User: A helix phenylalanine, flanked by acidic residues and a lysine, marks this site on an Actinomycetes nuclear transport factor 2 family protein.

Target: MIDIADIVDRYAEVWNEVDADRRQKAVGELWASDGHYANVTEEYRGHSRIHEAIHEAYEDFVEKGFAFTVHNHQVNHNSVRITWHMVPAGGGDVAAVGTEFIVLGPDGLIESDYQFMDVDPTR

Starting nanobody: EVQLQASGGGLVQPGGSLRLSCAASGIRFSAYIMSWYRQAPGKQREVVATIALNNITQYQDSVEGRFTISRDMAKNTVYLQMNSLKPEDTAVYFCNAVSLVDRRENYWGQGTQVTVSS

Predicted structure:
Amino acid sequence: MIDIADIVDRYAEVWNEVDADRRQKAVGELWASDGHYANVTEEYRGHSRIHEAIHEAYEDFVEKGFAFTVHNHQVNHNSVRITWHMVPAGGGDVAAVGTEFIVLGPDGLIESDYQFMDVDPTR
Amino acid sequence: EVQLQASGGGLVQPGGSLRLSCAASGIRFSAYIMSWYRQAPGKQREVVATIALNNITQYQDSVEGRFTISRDMAKNTVYLQMNSLKPEDTAVYFCNAVSLVDRRENYWGQGTQVTVSS
């Protein structure tokens, strides 16, 4: 039986991981080899490209003292909706809120991952 | 065309103060996470201070309590107030803007030199 709560925890952990080798390994353990990640502006397909996206997020946010946390998740068959927060790593107010819509394969690997922003940061 | 223009650097004695400014055209700072970075000779560029949406701020440990990042939305400008300057603060300072939404938007200003010496 696929442990979706464990997948959600490990998913959040990869976006916070400061060590590039550990990030690369975790991507290979989480995504299907032909899986994808899409944010609002770019699509990344395959492990190498997905690691690129996570490395970019590390540089843009985590290196600057932020962390991503799971606020909640909801499961519908083989899909998972994760609501995440970006917060100061030492604690504090929420700086951003978003949603990931994830589709898992029968082996529990991520086949599709679509990001949505729940709060418009351009305001 | 997006442009970030950093200014306000100079030569200052230890214990002195400087205020750096980063003015933008082509973007509105309210939609971006703004940071000041610095790079000393022979060292890697490092983040010094960040101001996020809703004015949430983060500081490198070595400058916390001495430096303050702020922004003026009307002037579309981010500031770094640097107090109690030390020789180890000597570096080229750069401003940076990133968008949480559009990951292609990562902009850098030209550097401004800060030198702290007797």

How do they meet?

Advisor: The structures are predicted, and every verdict on binding is computed from them rather than measured. Numbering is sequential along each chain. Binder Ile33, Leu100 and Arg103 surround that phenylalanine, target Phe61. CDR2 lies against target Phe66, Pro88 and Ala95, while binder Arg103 forms a salt bridge with target Asp60.

User: What does p.Leu53Pro + p.Ile56Val do in the binder's CDR2?

Advisor: This candidate is predicted to bind more tightly and becomes the incumbent. Pro53 gives up leucine's faint contact with target Ala95, while Val56 keeps target Asp93 and Ala95 and adds Pro88. Binder Asn54 gains a hydrogen bond to the target's Val94 backbone, so the pair may seat the loop better.

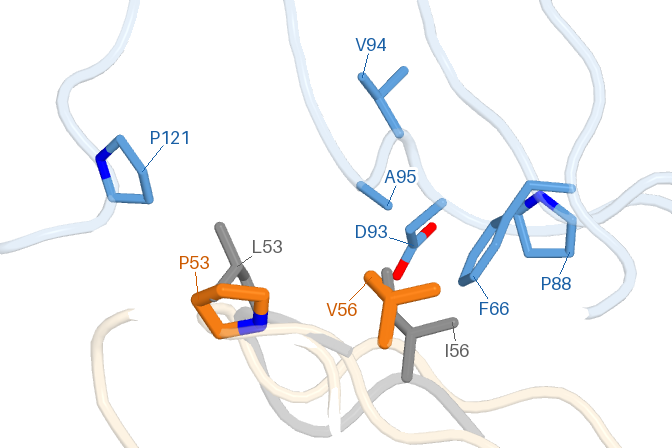
p.Leu53Pro + p.Ile56Val near target Pro88, Val94 and Ala95, with old side chains gray, new ones orange and target residues blue. The close-ups each come from a single predicted structure, whose polar contacts are dashed; the text follows the consensus of the predictions, so the two can differ.

User: And p.Val56Thr + p.Arg103Ile?

Advisor: Predicted binding is about unchanged, so the incumbent stays. Thr56 retains only target Pro88. In CDR3, Ile103 loses the salt bridge but touches target Ala53, Glu56 and Phe61; that packing may offset the loss.

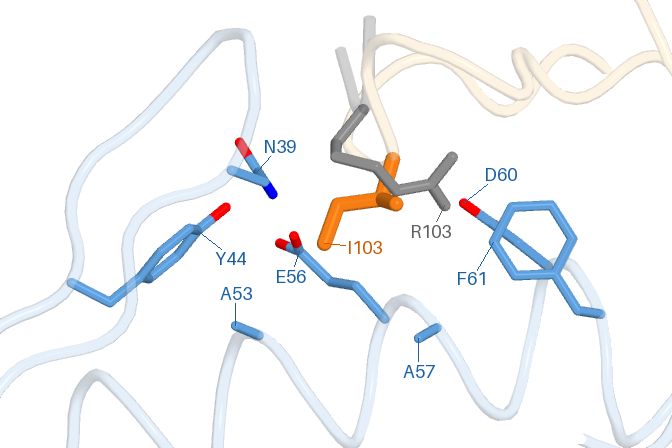
p.Arg103Ile beside target Ala53, Glu56, Asp60 and Phe61.

User: What about p.Ala31Ile + p.Ile33His in CDR1?

Advisor: It is a far poorer predicted binder. Ala31 meets target Thr122 and Ile33 meets target Phe61 in the incumbent, but the candidate cannot be placed reliably. Polar histidine may suit the phenyl ring less well.

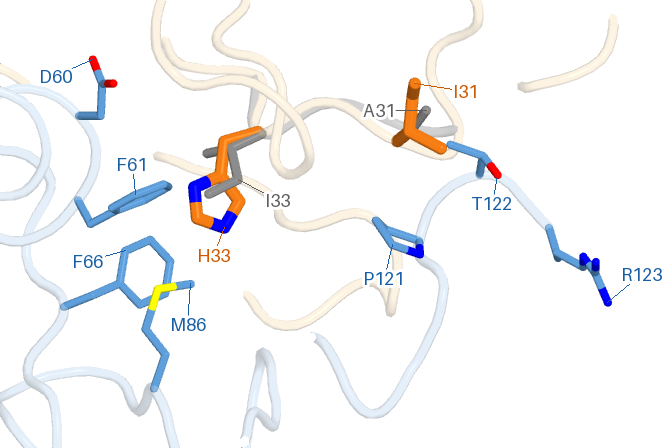
p.Ala31Ile + p.Ile33His laid onto the incumbent's pose, near target Phe61 and Thr122.

User: How does p.Asn96Trp + p.Arg103Tyr fare?

Advisor: The pair is predicted to diminish binding greatly, and no dependable complex emerges. Bulky rings replace Asn96, which hydrogen-bonds to target Lys64, and Arg103, which pairs with target Asp60. They may fit this charged helix poorly.

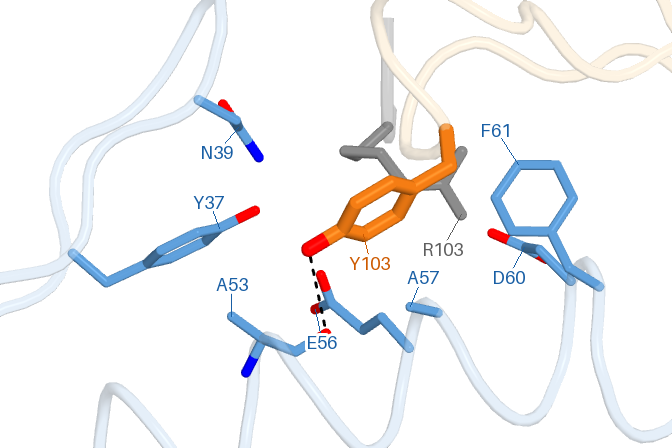
p.Arg103Tyr near target Glu56, Asp60 and Phe61.

User: And p.Ile33Asn + p.Ser35Leu?

Advisor: This candidate is predicted to bind far more weakly, and its placement is uncertain. Asn33 removes a hydrophobic partner of target Phe61, while Leu35 might crowd target Lys64, which serine only grazes.

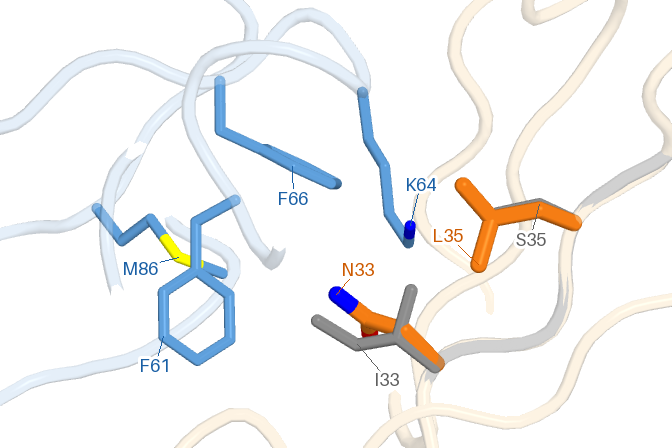
p.Ile33Asn + p.Ser35Leu overlaid on the incumbent's pose, with target Phe61 and Lys64.

User: What happens with p.Leu100Val + p.Arg103Phe?

Advisor: The result is a poorer predicted binder. Leu100 rests on target Phe61 and Ala96, whereas the shorter valine only brushes target Met86 and Met117. Phe103 meets target Phe61 and Met117 but cannot form the salt bridge. CDR2 also loses contacts with target Phe66 and Ala95, which gains elsewhere apparently do not offset.

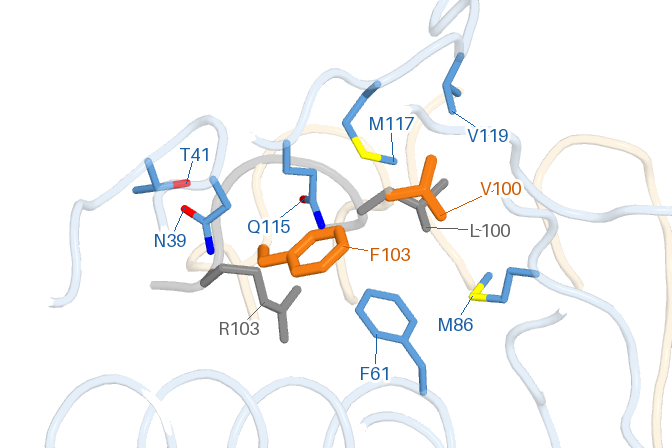
p.Leu100Val + p.Arg103Phe among target Phe61, Met86 and Met117.

User: How about p.Pro53Tyr + p.Ser99Leu?

Advisor: These mutations are predicted to diminish binding sharply. Both positions have little contact beforehand; now Tyr53 reaches target Pro121 and Leu99 reaches target Thr122. Binder Tyr37 loses its hydrogen bond to target Lys64, but the contacts do not explain so large a drop.

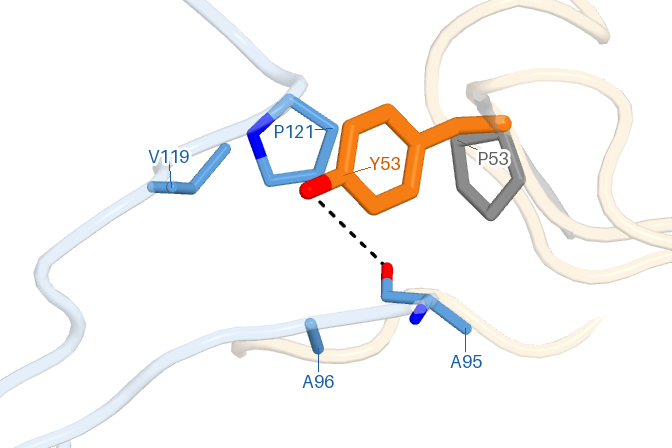
p.Pro53Tyr near target Ala95, Val119 and Pro121.

User: And p.Ile33Leu + p.Gln58His?

Advisor: This is a better predicted binder and the new incumbent. Leu33 keeps target Phe61 and adds Phe66, while His58 lies against target Gly65 as glutamine does. Leucine's shape may suit the two rings, though neither mutation is tested alone.

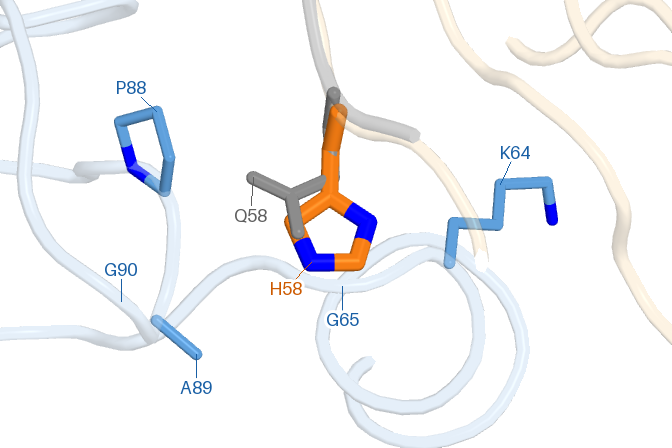
p.Gln58His beside target Lys64, Gly65 and Pro88.

User: What comes of p.Asn54Phe + p.Arg103Lys?

Advisor: The candidate is predicted to bind much more weakly. Phe54 trades the hydrogen bond to the target's Val94 backbone for contact with target Val119 and Pro121. Lys103 stays positive but loses arginine's contact with target Phe61 and its backbone hydrogen bond to target Thr41. Either loss could matter.

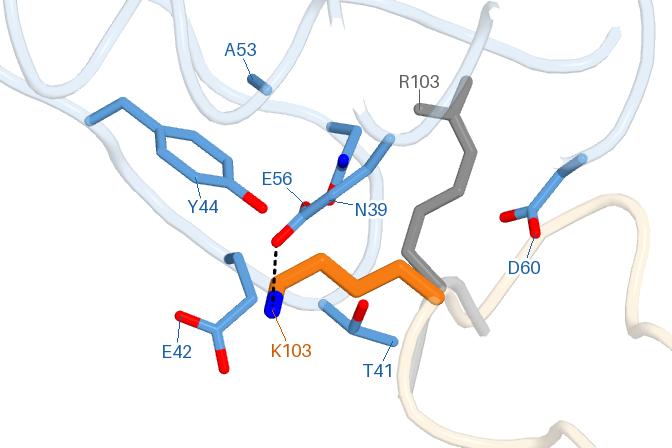
p.Arg103Lys near target Thr41, Glu56 and Asp60.

User: What about p.Ala52Trp + p.Ser99Asn?

Advisor: They are predicted to boost binding, and both join the incumbent. Where Ala52 scarcely reaches target Ala95, Trp52 spans target Phe61, Phe66, Met86, Ala95 and Ala96. Binder Asn54 adds a hydrogen bond to the target's Ala95 backbone, while Asn99 loses serine's slight touch on target Phe61. The broad indole covering a hydrophobic patch is the likeliest explanation, although it is not isolated.

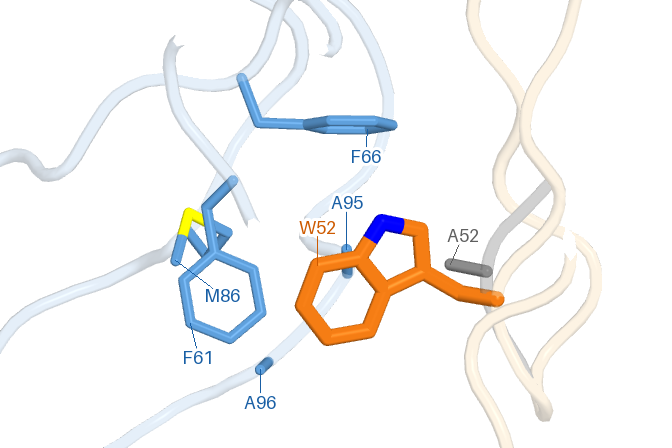
p.Ala52Trp among target Phe61, Phe66, Met86, Ala95 and Ala96.

User: And p.Leu33Arg + p.Thr57Ile?

Advisor: That makes a far poorer predicted binder, with no trustworthy arrangement. Arg33 puts a charge where leucine meets target Phe61, a plausible mismatch. Thr57 only skims target Phe66 and Pro88, so isoleucine's part is unclear.

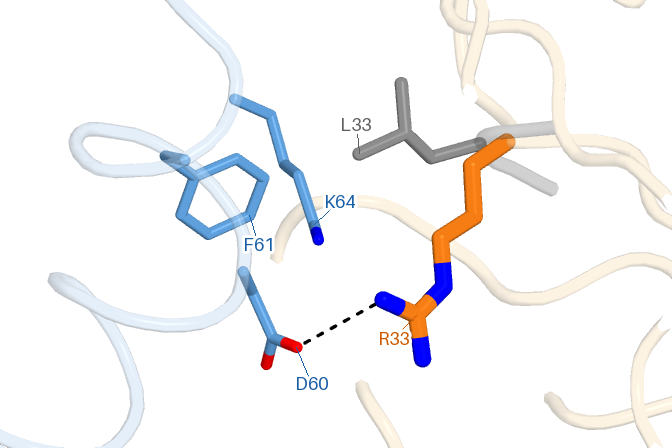
p.Leu33Arg near target Asp60, Phe61 and Lys64.

User: What if p.Val56Ile + p.His58Gln restores two starting residues?

Advisor: The nanobody is then predicted to bind far more weakly. Ile56 touches the same residues as valine, and Gln58 hydrogen-bonds to the target backbone at Gly65, where histidine uses Lys64. Binder Asn54 loses its bond to target Val94. CDR2 may sit less well, but these modest changes only partly explain the drop.

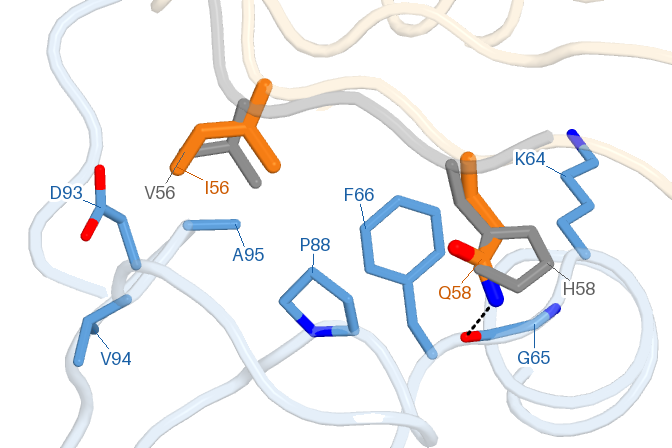
p.Val56Ile + p.His58Gln with target Lys64, Gly65, Pro88 and Val94.

User: How does p.Val101Gly + p.Arg104Ile do?

Advisor: It is predicted to diminish binding greatly, leaving the docking unresolved. In the incumbent, Val101 grazes target Val40 and Thr41, and Arg104 leans on that threonine. Glycine may loosen CDR3, and isoleucine may not replace arginine's reach.

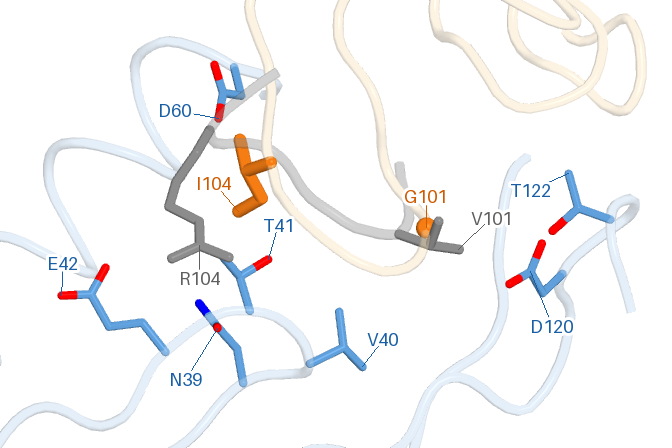
p.Val101Gly + p.Arg104Ile laid onto the incumbent's pose, near target Val40 and Thr41.

User: And p.Leu33His + p.Asp102Lys?

Advisor: This candidate is a much poorer predicted binder. The pose shifts: His33 leaves target Phe61 for Asp60 and Lys64, and binder Trp52 loses target Ala95 and Ala96. Lys102, like aspartate, hardly contacts target Thr41. Histidine may favor polar neighbors at the expense of the hydrophobic patch.

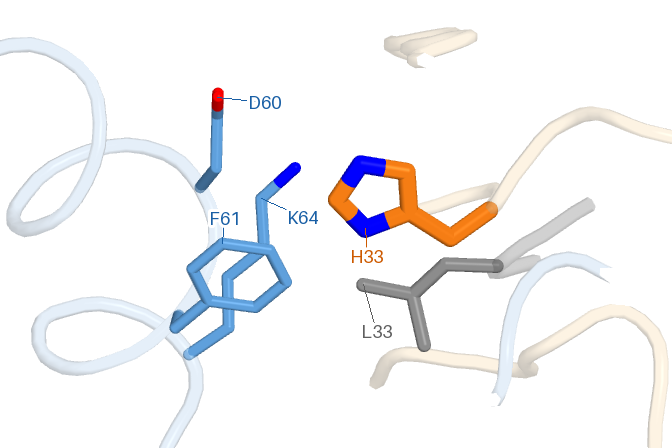
p.Leu33His beside target Asp60, Phe61 and Lys64.

User: What about p.Asn54Gln + p.Val101Ala?

Advisor: It is predicted to bind far more weakly, with no reliable pose to inspect. Glutamine's extra carbon could misalign the amide that bonds to the target backbone at Val94 and Ala95. Ala101 also trims a side chain lightly touching target Val40 and Thr41.

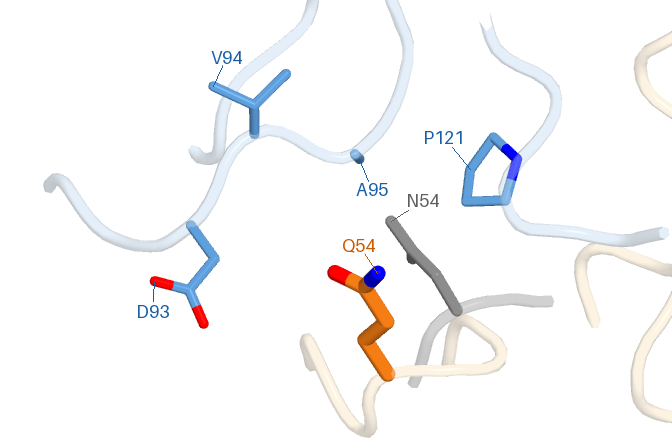
p.Asn54Gln near target Asp93, Val94 and Ala95.

User: Which design comes out best?

Advisor: The incumbent, carrying p.Ile33Leu + p.Ala52Trp + p.Leu53Pro + p.Ile56Val + p.Gln58His + p.Ser99Asn. It is predicted to bind far more tightly than the start, with a confidently modelled interface.

Final nanobody: EVQLQASGGGLVQPGGSLRLSCAASGIRFSAYLMSWYRQAPGKQREVVATIWPNNVTHYQDSVEGRFTISRDMAKNTVYLQMNSLKPEDTAVYFCNAVNLVDRRENYWGQGTQVTVSS

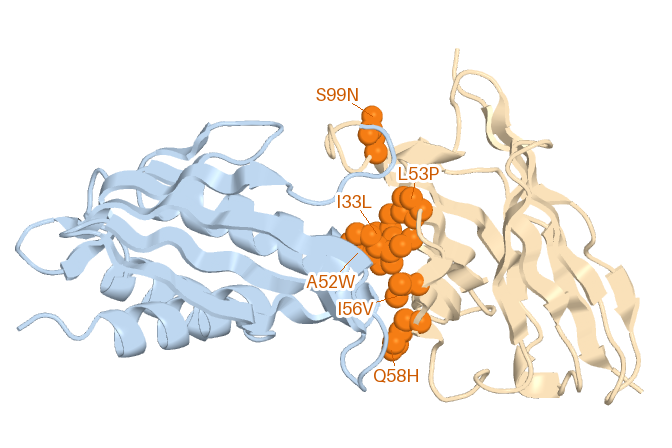
The final complex, with the target pale blue, the binder pale orange and side chains that differ from the start as orange spheres.

User: What does this target want from a binder?

Advisor: The predictions favor hydrophobic cover around target Phe61: leucines at binder positions 33 and 100, and a tryptophan at 52 that also reaches target Phe66, Met86, Ala95 and Ala96. In CDR2 they favor Pro53 together with compact Val56, plus Asn54 and His58 for hydrogen bonds to the target backbone. Binder Arg103 pairs with target Asp60, although the isoleucine candidate suggests that this salt bridge is replaceable.

Because the mutations come in pairs, individual blame is uncertain. Still, the predictions disfavor polar or charged residues at binder position 33, larger replacements for Asn54, and smaller side chains at 100 and 101.